A nanobody against a response regulator receiver

A phenylalanine sits in a loop of this target, next to a proline and beside a helix lined with valines. The protein is a response regulator receiver from Verrucomicrobiota, possibly one domain of a longer chain, and the binder was a nanobody. All structures and binding changes described here came from computational prediction, with nothing measured.

Target sequence: MAKILIADDEESVLEVVKRILAVDGHEVIEARDGEEAIRKIRTEKPAVALIDLFMPRKEGLETIMQLRKTCPELKIIAVSGGNPTHGMSFLEMATRLGAHRTMAKPFSMEDLRSTIAELLAEGA

Starting nanobody: EVQLQASGGGLVQAGGSLRLSCAASRSIDFISSEGWYRQAPGKQRELVASITSDGTTNYPDSVKGRFAISRDNAENTVYLQMNSLKPEDTAVYYCNTEVANVFDFWGQGTQVTVSS

Co-folded model of the target and the binder:
């Protein structure tokens, strides 16, 4: 059991992910943009953050970069379904900025649950 | 914990028909799309039919006019009606449900074999 933050602007994504992670007993904190994510991470101090790279008001990559500087203990999963630009995918950029895992949409619920379990075990 | 069960495959002569079923173990909220894929030996898995949540269907040219996808929400089941089957339709067929444009679920494959 751990606190997990999800940053995604789609309400259906937040609801579905929350239900999936509740099966494993995780507490889920929701954020709808990068600014909200950073504020809630500071106050709630989750162990893992799932960050959608294509949030409005932006800045999934910028959010990751800022979190790596201000919250080095936080494990970050970057999530993307968008098109890469100039031959470099946004997931590759997220890895360079310090995301601990990347996941391209769509992915299985089992893959999400196991990725979170792996990251929680690494932080032990 | 949703599981997809694909069924309805089998051996059929060219020109024949089969109907595949993909039953979900429970209703699924926030379905964004549902689809059928196939994989023949030595080939990559390819889409053969999809239906989005608004009911829009899509087919590659290789099956257009011969295959039809449909949904029965009361039974949590998606069907693939395959008509005018050809030997090149021989493959393992897989169903897929995409949820919230983020998650996908795959059924186990069902073998379709079309003899000449």
């Amino acid at each position: 059991m751990a606190k997990i933050l999800i940053a995604d602007d789609e309400e259906s994504v937040l609801e579905v992910v929350k239900r999936i992670l509740a099966v494993d007993g995780h507490e889920v904190i929701e954020a709808r943009d990068g600014e909200e994510a950073i504020r809630k991470i500071r106050t709630e101090k989750p162990a893992v953050a799932l960050i959608d790279l294509f949030m409005p008001r932006k800045e999934g990559l910028e959010t990751i970069m800022q979190l790596r500087k201000t919250c080095p203990e936080l494990k970050i999963i970057a999530v993307s379904g968008g098109n890469p630009t100039h031959g470099m995918s946004f997931l590759e950029m997220a890895t360079r900025l310090g995301a601990h895992r990347t996941m391209a949409k769509p992915f299985s619920m089992e893959d999400l649950r196991s990725t979170i379990a792996e990251l929680l075990a690494e932080g032990a | 914990e949703v599981q997809l069960q694909a069924s309805g495959g089998g051996l059929v002569q060219a020109g024949g028909s089969l109907r595949l079923s993909c039953a979900a173990s429970r209703s699924i909220d926030f379905i964004s799309s549902e689809g059928w894929y196939r994989q023949a030996p030595g080939k990559q898995r390819e889409l053969v039919a999809s239906i989005t949540s608004d009911g829009t269907t899509n087919y590659p040219d290789s099956v257009k006019g011969r295959f039809a996808i449909s949904r029965d929400n009361a039974e949590n089941t998606v069907y693939l009606q395959m008509n005018s089957l050809k030997p090149e339709d021989t493959a393992v067929y897989y169903c897929n449900t995409e949820v919230a444009n983020v998650f996908d679920f795959w059924g186990q494959g069902t073998q379709v074999t079309v003899s000449s």

Residues are numbered sequentially along each chain, without an antibody numbering scheme. In the starting model, the nanobody's CDR3 loop lay along the target's P106 and F107 and reached across to the helix carrying V13, V16, V17 and I20. CDR1 met the same helix. Each design was compared with the working design, the best so far.

The first replacement, F30G in CDR1, made predicted affinity fall sharply. The phenylalanine had rested against the target's S12, E15 and V16, and with glycine the model found no reliable binding pose. Glycine has no side chain to cover that stretch of helix and also loosens the backbone, either of which could explain the loss.

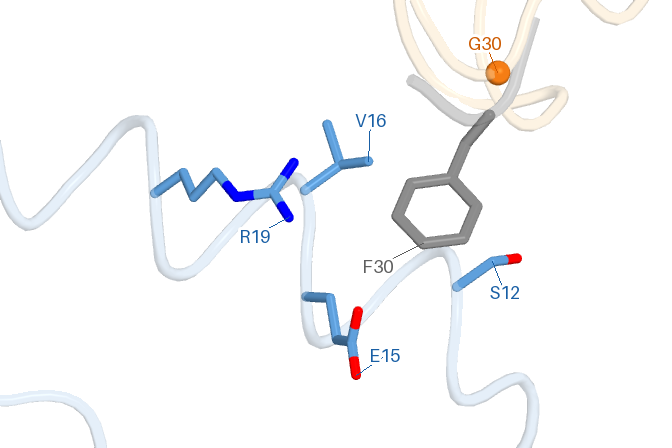
F30G near the target's S12, E15, V16 and R19, with the old side chain in gray, the new residue in orange and target residues in blue. In every panel, a dashed line is a polar contact in that particular model; the description keeps to bonds found in a majority of the models.

F103L+D104G, in CDR3, left the nanobody far less likely to bind, by the model. Its F103 had nestled among the target's V16, V17, I20, F107, M109 and L112, while D104 touched P106 and made a backbone hydrogen bond with F107. The new pose was uncertain. Leucine may have underfilled the hydrophobic patch, or glycine may have slackened the loop.

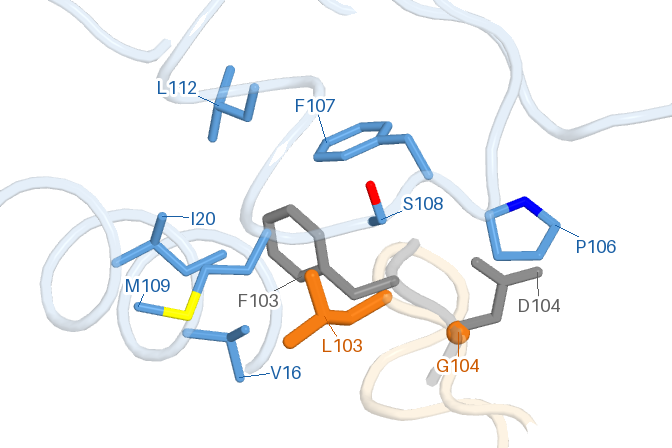
F103L+D104G with the target's V16, I20, P106 to M109 and L112.

With E98Q, predicted affinity was lower. This CDR3 glutamate had lain against the target's P106, and the glutamine version could not be placed with confidence. The two side chains are similar in size, which points to charge, but E98 had no salt bridge to the target, so the contacts leave the result unexplained.

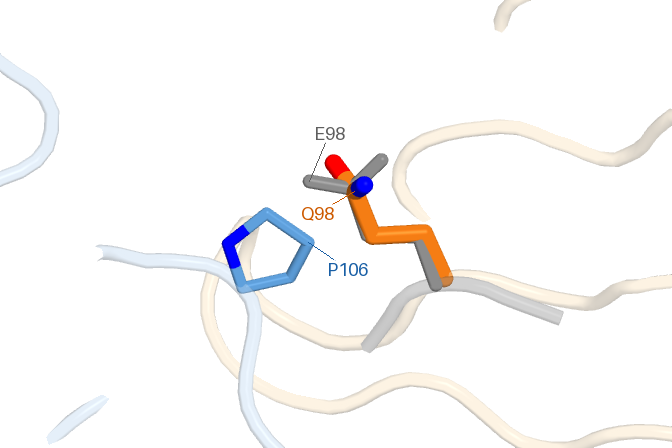
E98Q beside the target's P106.

S33T+D104E was predicted to stabilize the complex, and it became the working design. Position 33, in CDR1, had no lasting contact with the target before or after. E104 kept both the contact with the target's P106 and the backbone hydrogen bond to F107. These unchanged contacts offer no clear reason for the gain, and neither replacement can be credited alone.

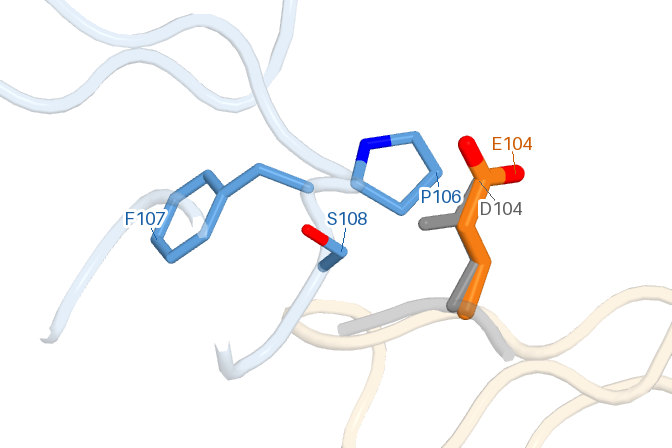
D104E with the target's P106, F107 and S108.

Predicted affinity dropped steeply with D29E+F103M. In CDR1, E29 preserved the aspartate's salt bridge to the target's R19, but the longer side chain came close to the like charge of E15. M103 stayed on the hydrophobic patch while losing the target's V17 and L112, and the nanobody's F105 came away from M109. Charge repulsion and thinner packing were both plausible causes.

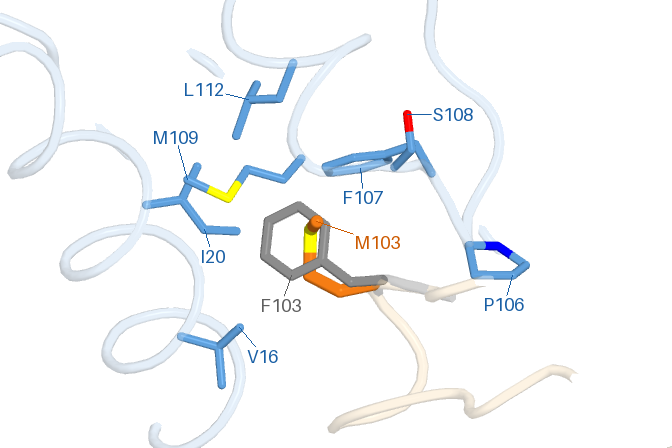
F103M with the target's V16, I20, P106 to M109 and L112.

F103Y alone gave a much lower predicted affinity. The working design's phenylalanine touched the target's V16, V17, I20, F107, S108, M109 and L112, whereas tyrosine yielded no dependable pose. Tyrosine adds only a hydroxyl, which suggests that this mostly nonpolar patch had no room or no hydrogen-bonding partner for it.

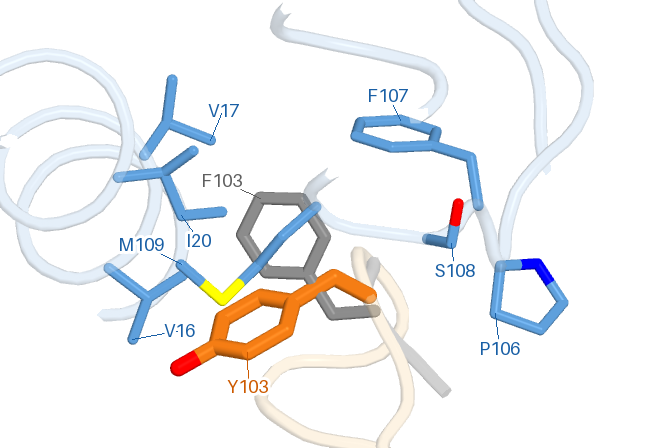
F103Y with the target's V16, V17, I20 and P106 to M109.

F103K was predicted to destabilize the complex severely. The model could not settle on how this design would sit. Lysine trades the flat ring for a flexible chain with a positive tip, and burying that charge among the target's valines, I20 and L112 would probably be costly.

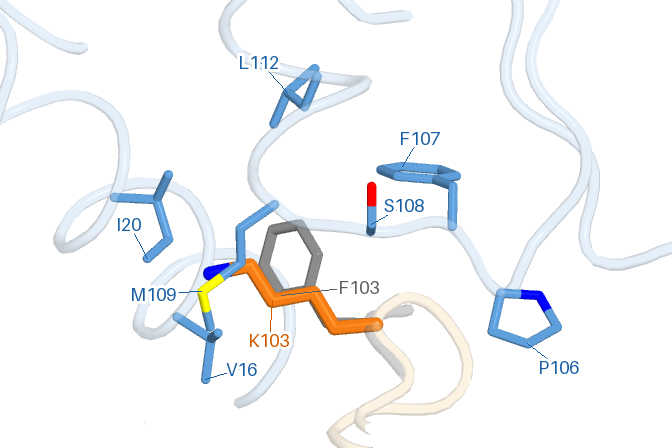
F103K, laid onto the earlier design's pose, with the target's V16, I20, P106 to M109 and L112.

By the model, F30Y+F103D was much less likely to bind. It altered both the ring on the target's S12, E15 and V16 and the ring in the hydrophobic patch, and no trustworthy pose emerged. A short, charged aspartate seems a poor match for that patch, so the result says little about tyrosine at position 30.

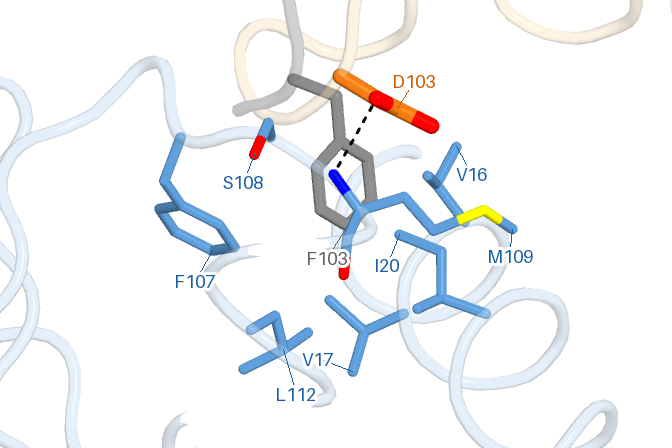
F103D with the target's V16, V17, I20, F107, S108, M109 and L112.

For A100H+E104W, predicted affinity fell a long way. The small CDR3 alanine had fitted against the target's S12, V13 and V16, and E104 against P106. Both replacements added bulky rings where the loop ran close to the target. Crowding is a reasonable guess, though the pose was too uncertain to locate a clash.

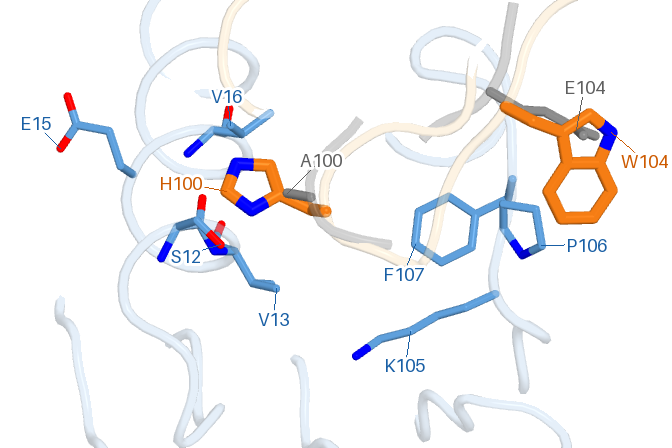
A100H+E104W, laid onto the earlier design's pose, with the target's S12, V13, E15, V16 and K105 to F107.

F103Y+E104D also had a far lower predicted affinity, with no reliable pose. Aspartate at 104 had supported the contact with the target's P106 and the hydrogen bond to F107 in the starting nanobody. Restoring it did not rescue the tyrosine, which was the likelier source of trouble.

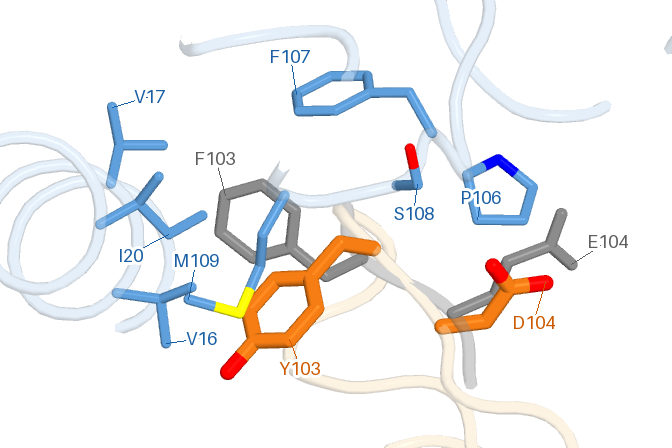
F103Y+E104D with the target's V16, V17, I20 and P106 to M109.

The CDR3 replacement V102G was predicted to weaken the complex greatly. Valine had sat against the target's V13, K105 and F107 and made the loop's other backbone hydrogen bond with F107. Glycine could in principle form that bond, but the model no longer placed the nanobody with confidence. The branched side chain probably both filled space and held the backbone in shape.

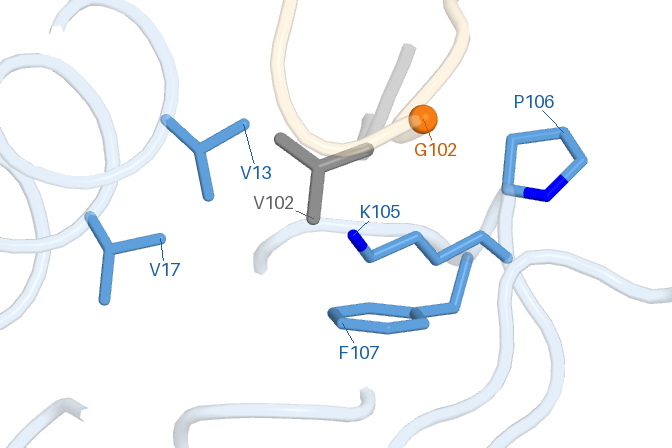
V102G, laid onto the earlier design's pose, with the target's V13, V17 and K105 to F107.

V102F+F103Y sent predicted affinity sharply down. Its pose was unresolved, and a phenyl ring may have been too large for valine's place between the target's V13 and F107. However, F103Y had been very damaging by itself, so the effect of V102F could not be separated.

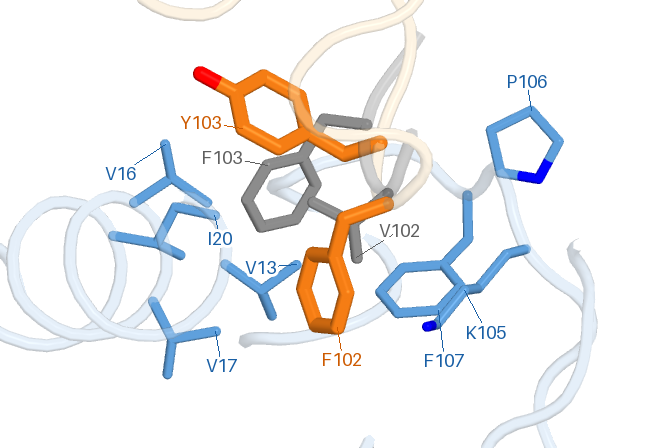
V102F+F103Y with the target's V13, V16, V17, I20 and K105 to F107.

The model rated V102A+F103Y far less likely to bind as well. Alanine would offer less surface than valine to the target's V13, K105 and F107, but there was no firm pose to inspect. Once again the tyrosine could have accounted for the whole loss.

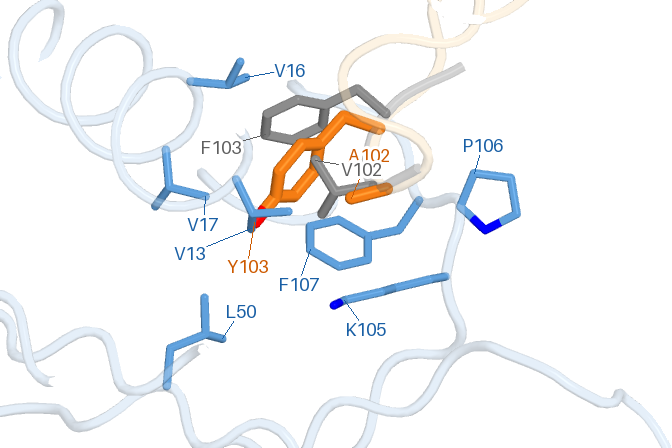
V102A+F103Y with the target's V13, V16, V17, L50 and K105 to F107.

With E104F, predicted affinity was much lower. The glutamate had lain on the target's P106 with its backbone bonded to F107, and the new design had no well-defined pose. Aromatic rings often stack well on proline, yet this position appeared to prefer an acidic side chain, perhaps because it was partly exposed to water.

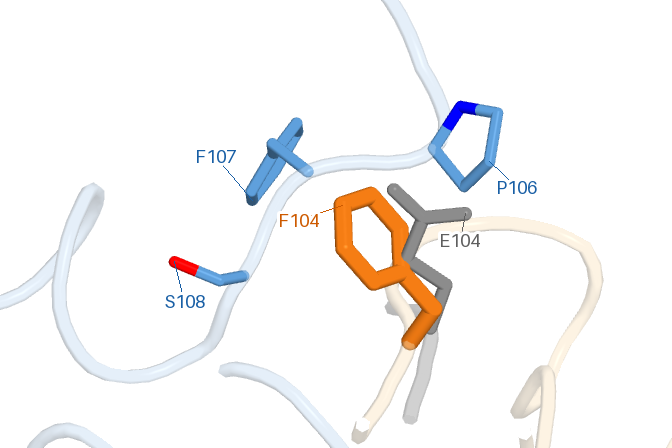
E104F with the target's P106, F107 and S108.

D29H was predicted to destabilize the complex markedly. The aspartate had formed a salt bridge with the target's R19, and histidine carries no negative charge to pair with arginine. The model lost confidence in the pose, consistent with that bridge helping to anchor CDR1.

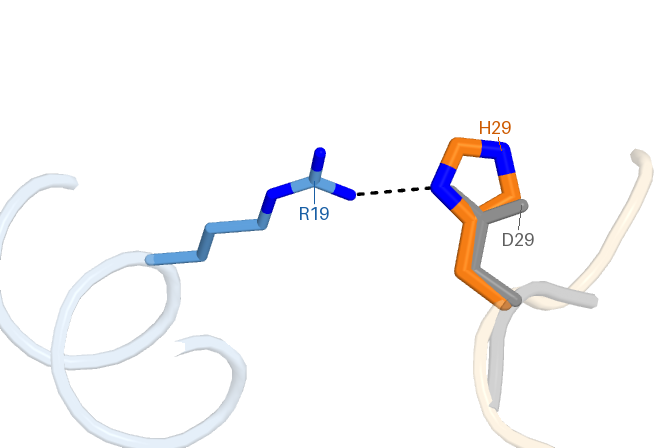
D29H beside the target's R19.

Predicted affinity fell heavily with F105R, at the end of CDR3. The arginine made a new salt bridge with the target's E110, but the phenylalanine's contact with M109 was gone, and the nanobody's F103 no longer touched S108. A surface ion pair, competing with water, was apparently poor compensation for the lost packing.

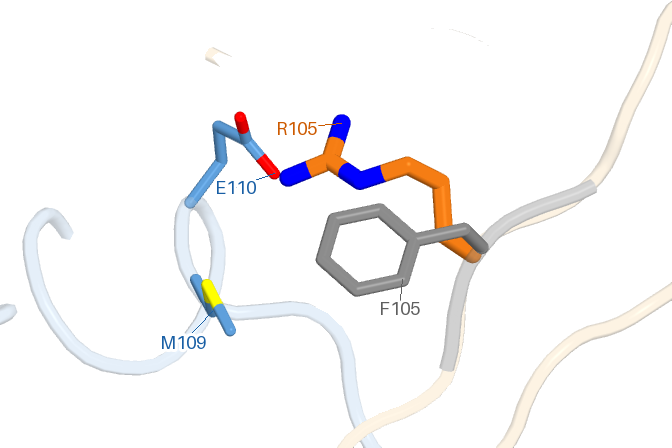
F105R with the target's M109 and E110.

V102I raised predicted affinity greatly and became the working design. Isoleucine kept valine's contacts with the target's V13, K105 and F107, along with the backbone hydrogen bond, and the nanobody's E104 now packed against F107 too. Isoleucine branches like valine but has one more carbon, so it probably filled the space more snugly while preserving the loop's shape.

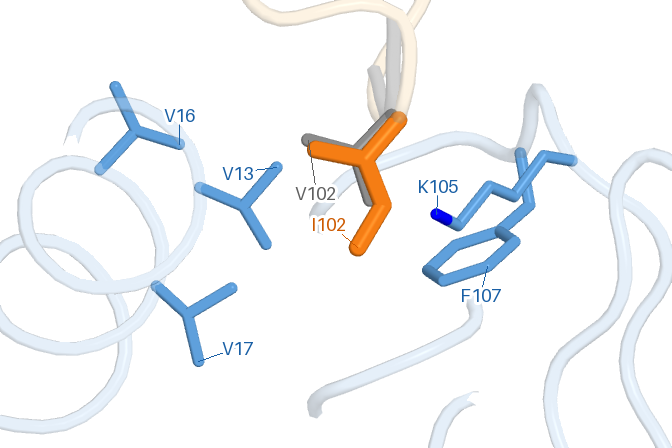
V102I with the target's V13, V16, V17, K105 and F107.

The best design overall carried S33T+D104E+V102I. Its predicted affinity was far higher than the starting nanobody's, and its interface was modelled with confidence.

Final nanobody: EVQLQASGGGLVQAGGSLRLSCAASRSIDFISTEGWYRQAPGKQRELVASITSDGTTNYPDSVKGRFAISRDNAENTVYLQMNSLKPEDTAVYYCNTEVANIFEFWGQGTQVTVSS

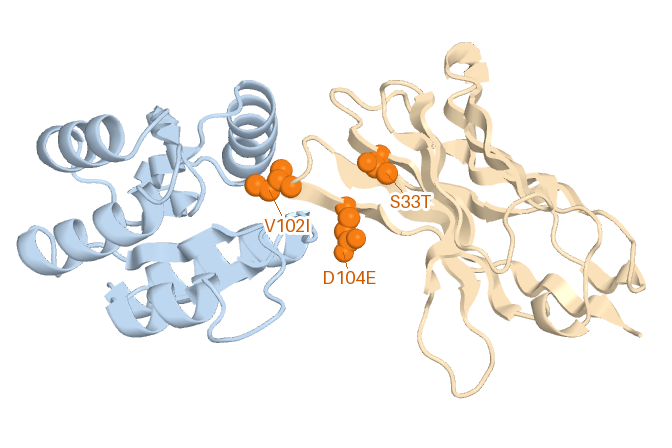
The whole final complex, with the target in pale blue, the nanobody in pale orange and the side chains that differ from the start as orange spheres.

For this target, the predictions favor a CDR3 that bonds to the backbone of F107 through nanobody positions 102 and 104 and covers the neighboring hydrophobic surface. Position 103 did best with phenylalanine, set among the target's V16, V17, I20, F107, M109 and L112. Position 102 did best with isoleucine, and position 104 with an acidic residue, glutamate in the final design. Around this core, the predictions favor keeping the nanobody's F30 on the helix, F105 on the target's M109, D29 paired with R19 and E98 beside P106. A small residue at 100 looks prudent, although that position was never changed alone.

The model argues against a hydroxyl or a charge at nanobody position 103, glycine at 30 or 102, an aromatic ring at 104, loss of the negative charge at 29 or 98, and trading the packing at 105 for a salt bridge.